User: The target is a pentapeptide repeat-containing protein from Chitinophaga.

Target sequence: MNLSEFLLHYKKGQRHFIELDLDDHEFHELDLSNAVFEKCYFHSTSWVRSYLQNTRFQNCSLKCADFRNTDLTNAAIQDCLVDRIAFKGASIKNFVFIGNDFYGVTVGQNDFDDNFKDEDWK

Starting minibinder sequence: MKTITEEQLKKVNRKIAEDIKNSDEYSVITDGLGGEFTAKSKYQLIGLIAEIYEYFLENGLEFNFEIKDEDGDILYSFDAEEFN

All structures and binding effects here are computed predictions that only experiments could confirm.

What does Ala17Pro do to the binder?

Reply: Ala17Pro ranks lower than the starting design. Ala17, in the binder's first helix, rests against the target's Val105. Proline keeps no lasting contact there, and binder Arg14 also stops packing against target Gly104. Proline lacks a backbone amide hydrogen and tends to distort helices, which may explain why the effect reaches a neighbour.

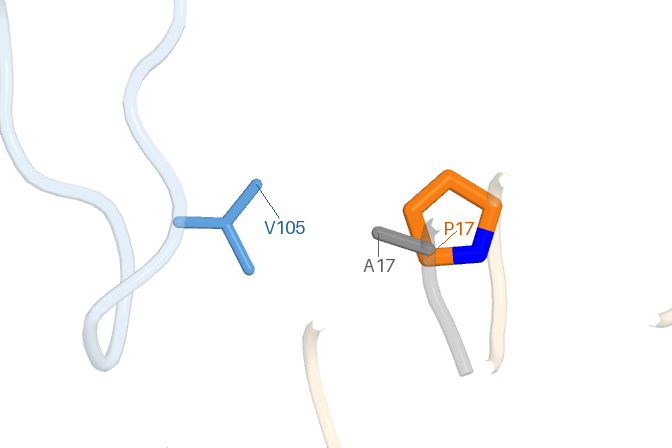
Ala17Pro beside target Val105, with the old side chain in gray, the new one in orange and the target in blue. In every panel, a dashed line is a polar contact in that particular model; only those that persist from model to model count as bonds in the text.

User: How about Gln44Glu, in the second helix?

Reply: This variant underperforms the starting design in silico. Gln44 only grazes the target's Glu119 and Trp121. Glutamate has nearly the same shape but puts a negative charge close to Glu119, so repulsion is the likely cost.

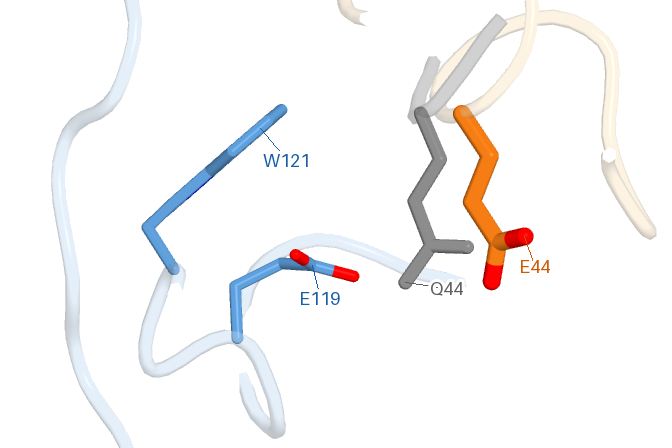
Gln44Glu with target Glu119 and Trp121.

User: What happens with Tyr43Phe?

Reply: It ranks about level with the starting design, so Tyr43 stays. This second-helix tyrosine lies against the target's Phe102, Asp111, Asn115 and Phe116, and hydrogen bonds to Asp111. Phenylalanine gives up that bond, keeps the packing and adds target Val107. Either the hydroxyl matters little or the extra nonpolar contact makes up for it.

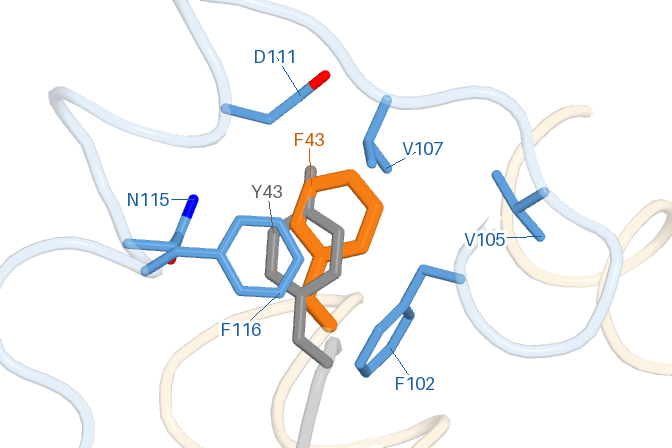
Tyr43Phe among target Phe102, Val105, Val107, Asp111, Asn115 and Phe116.

User: And Glu51Tyr?

Reply: Glu51Tyr ranks lower than the starting design. Glu51, in the second helix, forms a salt bridge with the target's Arg84, whereas the uncharged tyrosine finds no stable partner. The binder appears to lose a charge pair and get nothing in return.

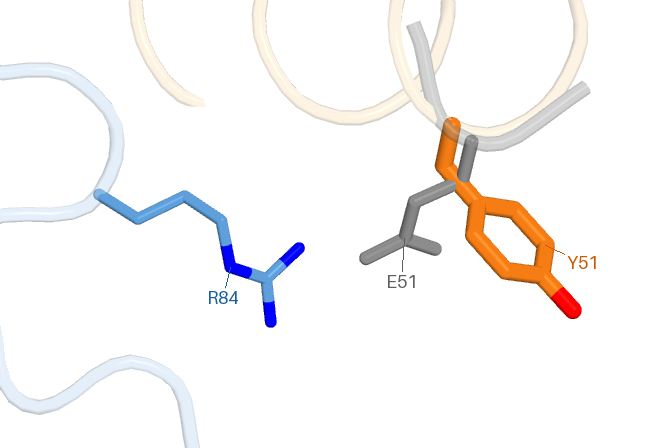
Glu51Tyr with target Arg84.

User: How does Gln44Lys fare?

Reply: The ranking is essentially unchanged, and the starting design remains the best design so far. Where glutamine only brushes the target's Glu119 and Trp121, lysine packs against both and forms a salt bridge with Glu119. Binder Tyr43 also reaches target Val107. A positive charge seems to suit this spot better than a negative one, though the cost of shedding water may offset the new bridge.

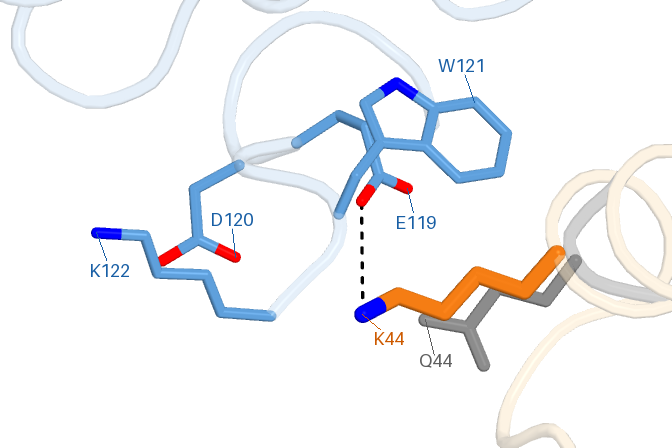
Gln44Lys near target Glu119, Asp120, Trp121 and Lys122.

User: What about Tyr43Arg?

Reply: It ranks far lower than the starting design. Tyrosine's contacts with target Phe102, Asp111, Asn115 and Phe116 have no counterpart to examine, because the arginine variant cannot be placed reliably on the target. A plausible reading is that this largely nonpolar patch accommodates a long, charged side chain poorly, even with Asp111 nearby.

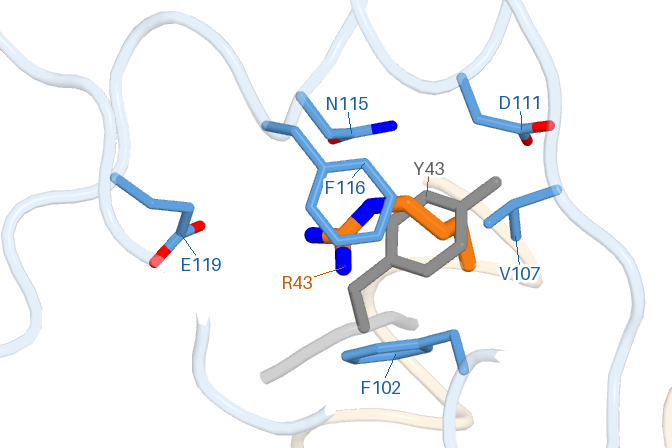
Tyr43Arg with target Phe102, Val107, Asp111, Asn115, Phe116 and Glu119.

User: What comes of Asn13Lys/Arg14Lys, in the first helix?

Reply: The pair underperforms the starting design by a wide margin in silico. Lys13 keeps asparagine's hydrogen bond to the backbone of target Tyr103 and touches Val105, but Lys14 loses arginine's packing and backbone hydrogen bond with target Gly104. Binder Lys10 and Ala17 also let go of Gly104 and Val105, respectively. In the second helix, Gln44 gains packing with target Trp121 and Glu51 a hydrogen bond to Tyr103. A loosened first helix may be the cause, but neither substitution can be blamed alone.

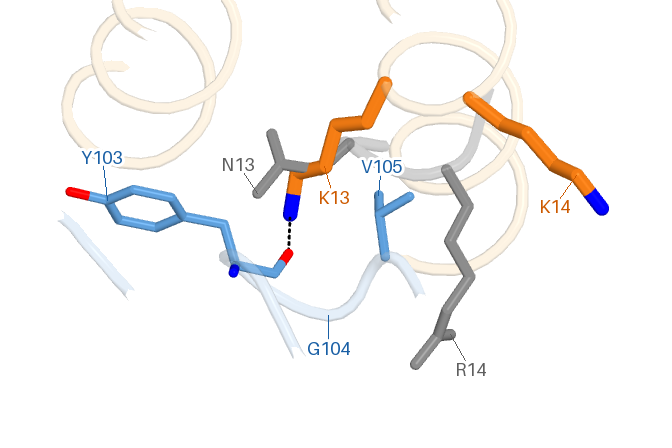
Asn13Lys/Arg14Lys along target Tyr103, Gly104 and Val105.

User: And Gly47Phe?

Reply: Gly47Phe ranks higher than the starting design and becomes the best design so far. With no side chain, this second-helix glycine hardly reaches the target's Arg84 and Tyr103. Phenylalanine packs against target Arg84 and Trp121, and binder Gln44 gains a hydrogen bond to target Glu119. An aromatic ring pairs well with the flat groups of arginine and tryptophan, which probably outweighs the accompanying loss of binder Glu51's salt bridge to Arg84.

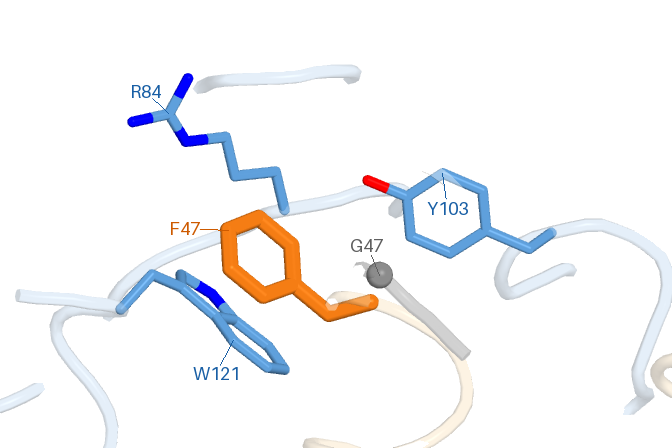
Gly47Phe with target Arg84, Tyr103 and Trp121.

User: With Phe47 carried forward, what does Lys10Gln do?

Reply: It performs on a par with the best design so far and is not kept. Lys10, in the first helix, touches target Gly104. Glutamine holds that contact and adds Tyr103, suggesting that the positive charge is dispensable.

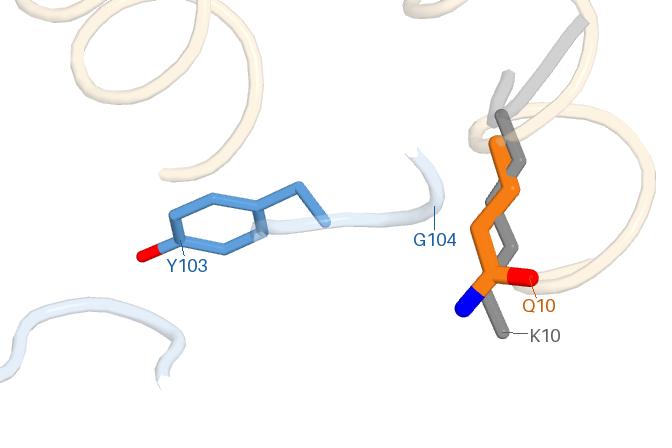
Lys10Gln beside target Tyr103 and Gly104.

User: How does Tyr43His compare?

Reply: There is no real change in rank, so tyrosine stays. Histidine reproduces its packing against target Phe102, Asp111, Asn115 and Phe116, along with the hydrogen bond to Asp111, and binder Glu51 regains its salt bridge to target Arg84. A smaller aromatic ring with a hydrogen bond donor can apparently do the same job.

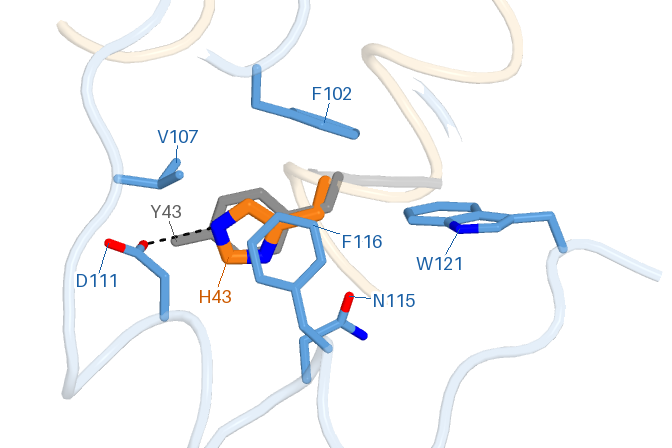
Tyr43His among target Phe102, Val107, Asp111, Asn115, Phe116 and Trp121.

User: And Tyr43Met?

Reply: This variant also ties with the best design so far and is set aside. Methionine retains the contacts with target Phe102, Asn115 and Phe116 but loses both the packing and the hydrogen bond with Asp111. That suggests a sizeable uncharged side chain can serve here without a ring or a bond to Asp111.

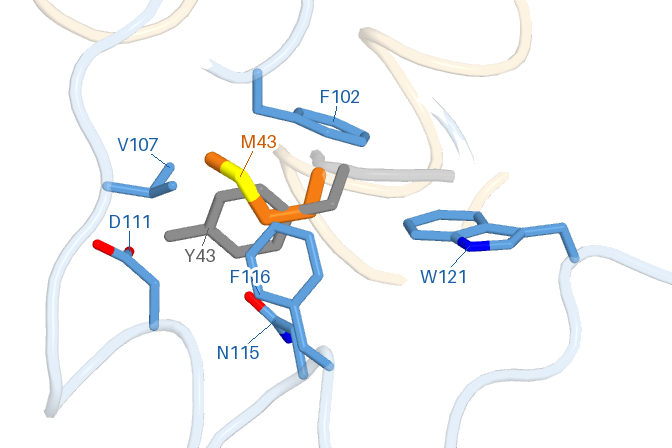
Tyr43Met with target Phe102, Val107, Asp111, Asn115, Phe116 and Trp121.

User: What is the result of Lys10Ala/Asn13Leu?

Reply: It ranks far lower than the best design so far, and the binder sits differently on the target. Ala10 and Leu13 both lean on target Tyr103, replacing Lys10's contact with Gly104 and Asn13's hydrogen bond to the Tyr103 backbone. The binder also loses the hydrogen bonds from Arg14 to Gly104 and from Tyr43 to Asp111, plus Ala17's contact with Val105. New salt bridges, from binder Glu6 to target Arg84 and from binder Arg14 to target Asp83, do not rescue it. Leucine's side chain cannot hydrogen bond, which may unseat the helix, although the two substitutions are not tested separately.

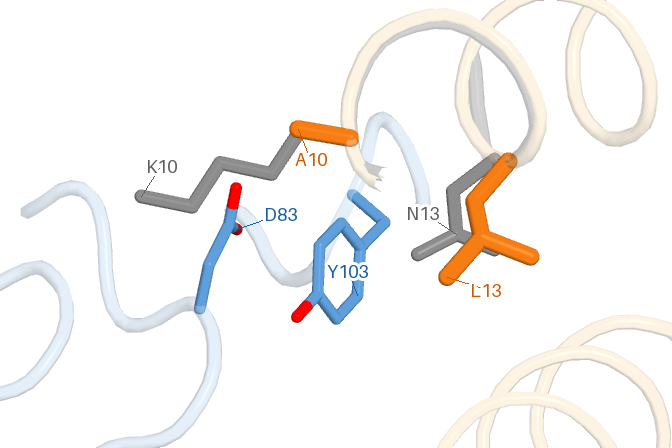
Lys10Ala/Asn13Leu near target Asp83 and Tyr103, with the old binder overlaid on the new pose.

User: What about Arg14Ile?

Reply: Its rank is about that of the best design so far, so Arg14 remains. Isoleucine loses the hydrogen bond to the backbone of target Gly104 but still packs there and also reaches Val105. Nonpolar contact can seemingly stand in for the bond, whereas lysine in the earlier pair supplies neither.

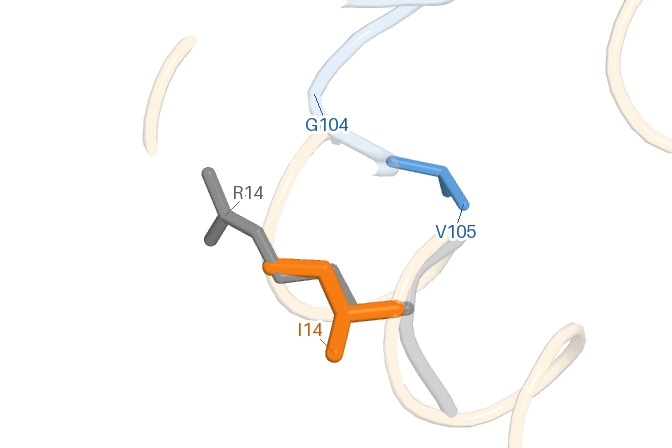
Arg14Ile beside target Gly104 and Val105.

User: How does Asn22Lys/Tyr43Phe do?

Reply: It outperforms the best design so far in silico, and both substitutions are carried forward. Phe43 again trades the hydrogen bond to target Asp111 for contact with Val107 while keeping the rest of its packing. Binder position 22 lies in a loop and has no lasting target contact as either residue. Tyr43Phe alone is neutral in the starting design, which lacks Phe47, so the gain could come from Lys22 or from the combination of changes. The contacts do not settle which.

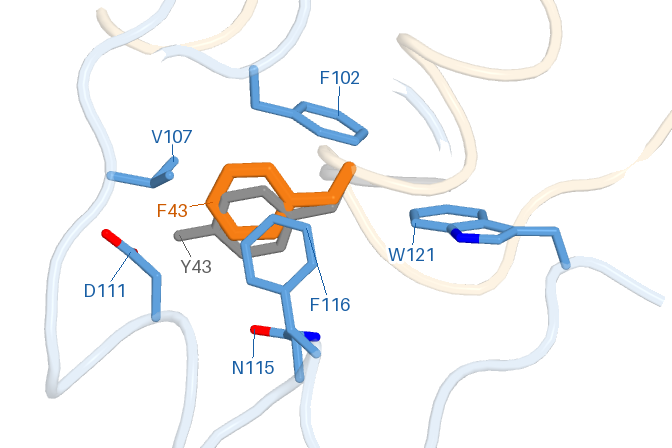
Tyr43Phe among target Phe102, Val107, Asp111, Asn115, Phe116 and Trp121.

User: What happens with Ala17Trp/Phe43Gln?

Reply: In silico, this variant greatly underperforms the best design so far. Trp17 extends beyond alanine's contact with target Val105 to Phe102, Val107 and Asp111. Gln43 keeps target Phe102, Asn115 and Phe116 and gains Trp121, but gives up Val107 and Asp111. Tryptophan may intrude on the space Phe43 fills, or a polar amide may cover the aromatic patch poorly. The pair cannot distinguish these explanations.

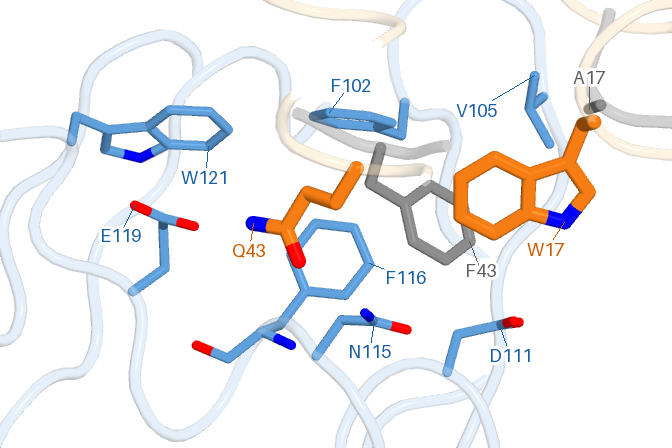
Ala17Trp/Phe43Gln with target Phe102, Val105, Asp111, Asn115, Phe116, Glu119 and Trp121.

User: And Asn13Val?

Reply: Asn13Val ranks far lower than the best design so far. Asparagine hydrogen bonds to the backbone of target Tyr103, while the valine variant yields no dependable bound arrangement. Valine's side chain cannot make that bond, and its branching near the backbone suits helices poorly, so either effect could contribute. As a lone substitution, it shows that position 13 itself is sensitive in the predictions.

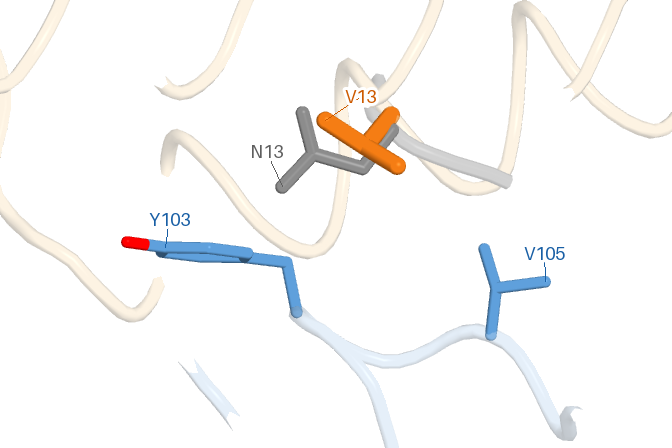
Asn13Val with target Tyr103 and Val105.

User: What does Lys10Gln do now that Lys22 and Phe43 are present?

Reply: Once again the rank holds steady, and Lys10 is retained. Glutamine keeps lysine's contact with target Gly104 and adds Tyr103 as before, with no predicted benefit from the extra contact.

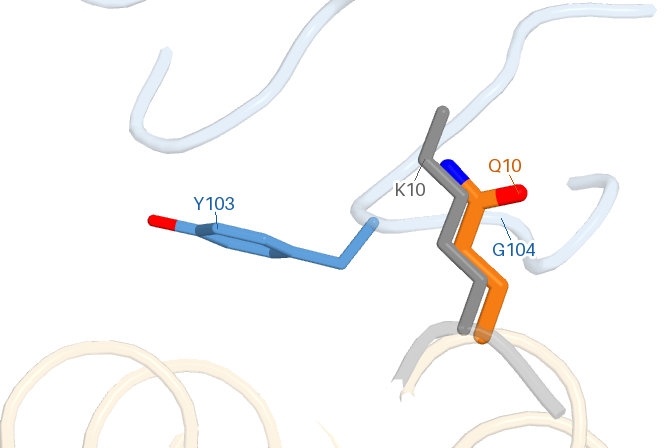
Lys10Gln next to target Tyr103 and Gly104.

User: How about Asp31Glu/Tyr55Glu?

Reply: The pair ranks alongside the best design so far and is not adopted. Binder position 31 is in a loop and position 55 in the second helix. Neither engages the target consistently before or after substitution, which fits the lack of effect.

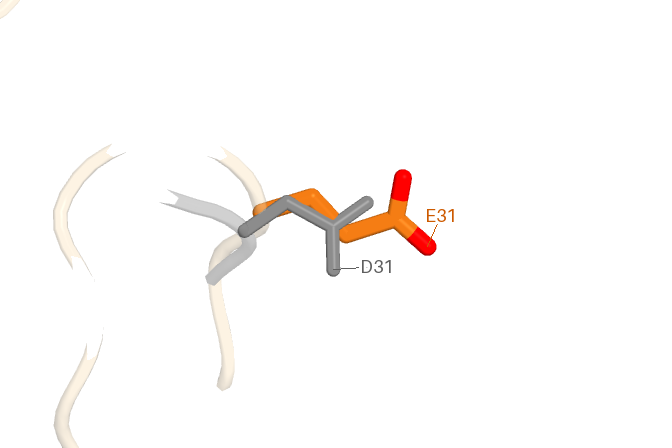
Asp31Glu, with no target residue close enough to be drawn.

User: Which design is best overall, and what does this target want from a binder?

Reply: The best is Asn22Lys/Tyr43Phe/Gly47Phe, which ranks far higher than the starting design and has a confidently predicted interface.

Final sequence: MKTITEEQLKKVNRKIAEDIKKSDEYSVITDGLGGEFTAKSKFQLIFLIAEIYEYFLENGLEFNFEIKDEDGDILYSFDAEEFN

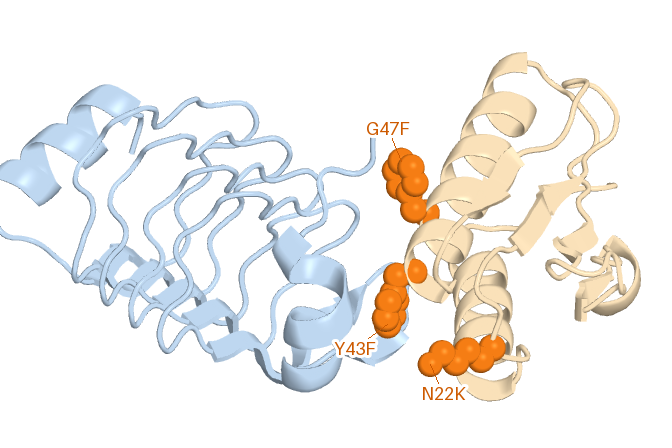
The final complex, with the target in pale blue, the binder in pale orange and the side chains that differ from the start as orange spheres.

The predictions favor a first helix lying along target Tyr103, Gly104 and Val105. They prefer asparagine at binder position 13, hydrogen bonded to the Tyr103 backbone: every variant replacing it ranks far lower, although only valine is tested alone. Position 14 accepts arginine or isoleucine, both of which stay against Gly104, and position 10 takes lysine or glutamine. A small, helix-friendly alanine suits position 17, against Val105.

On the second helix, they favor a bulky, uncharged side chain at position 43 against target Phe102 and Phe116. The best design uses phenylalanine, while histidine and methionine each match tyrosine. Phenylalanine at position 47, against target Arg84 and Trp121, is the only substitution shown to raise the rank by itself. Binder Ile46 and Ala50 add nonpolar packing around target Tyr103 but are never varied. Position 44 accepts glutamine or lysine opposite target Glu119. Lys22, in a binder loop, has no evident role at the interface.

The predictions argue against proline at binder position 17, valine at 13, arginine at 43 and a negative charge at 44, and against swapping Glu51 for tyrosine while it pairs with Arg84. They also disfavor Asn13Lys/Arg14Lys, Lys10Ala/Asn13Leu and Ala17Trp/Phe43Gln, each of which gains new contacts while giving up established ones.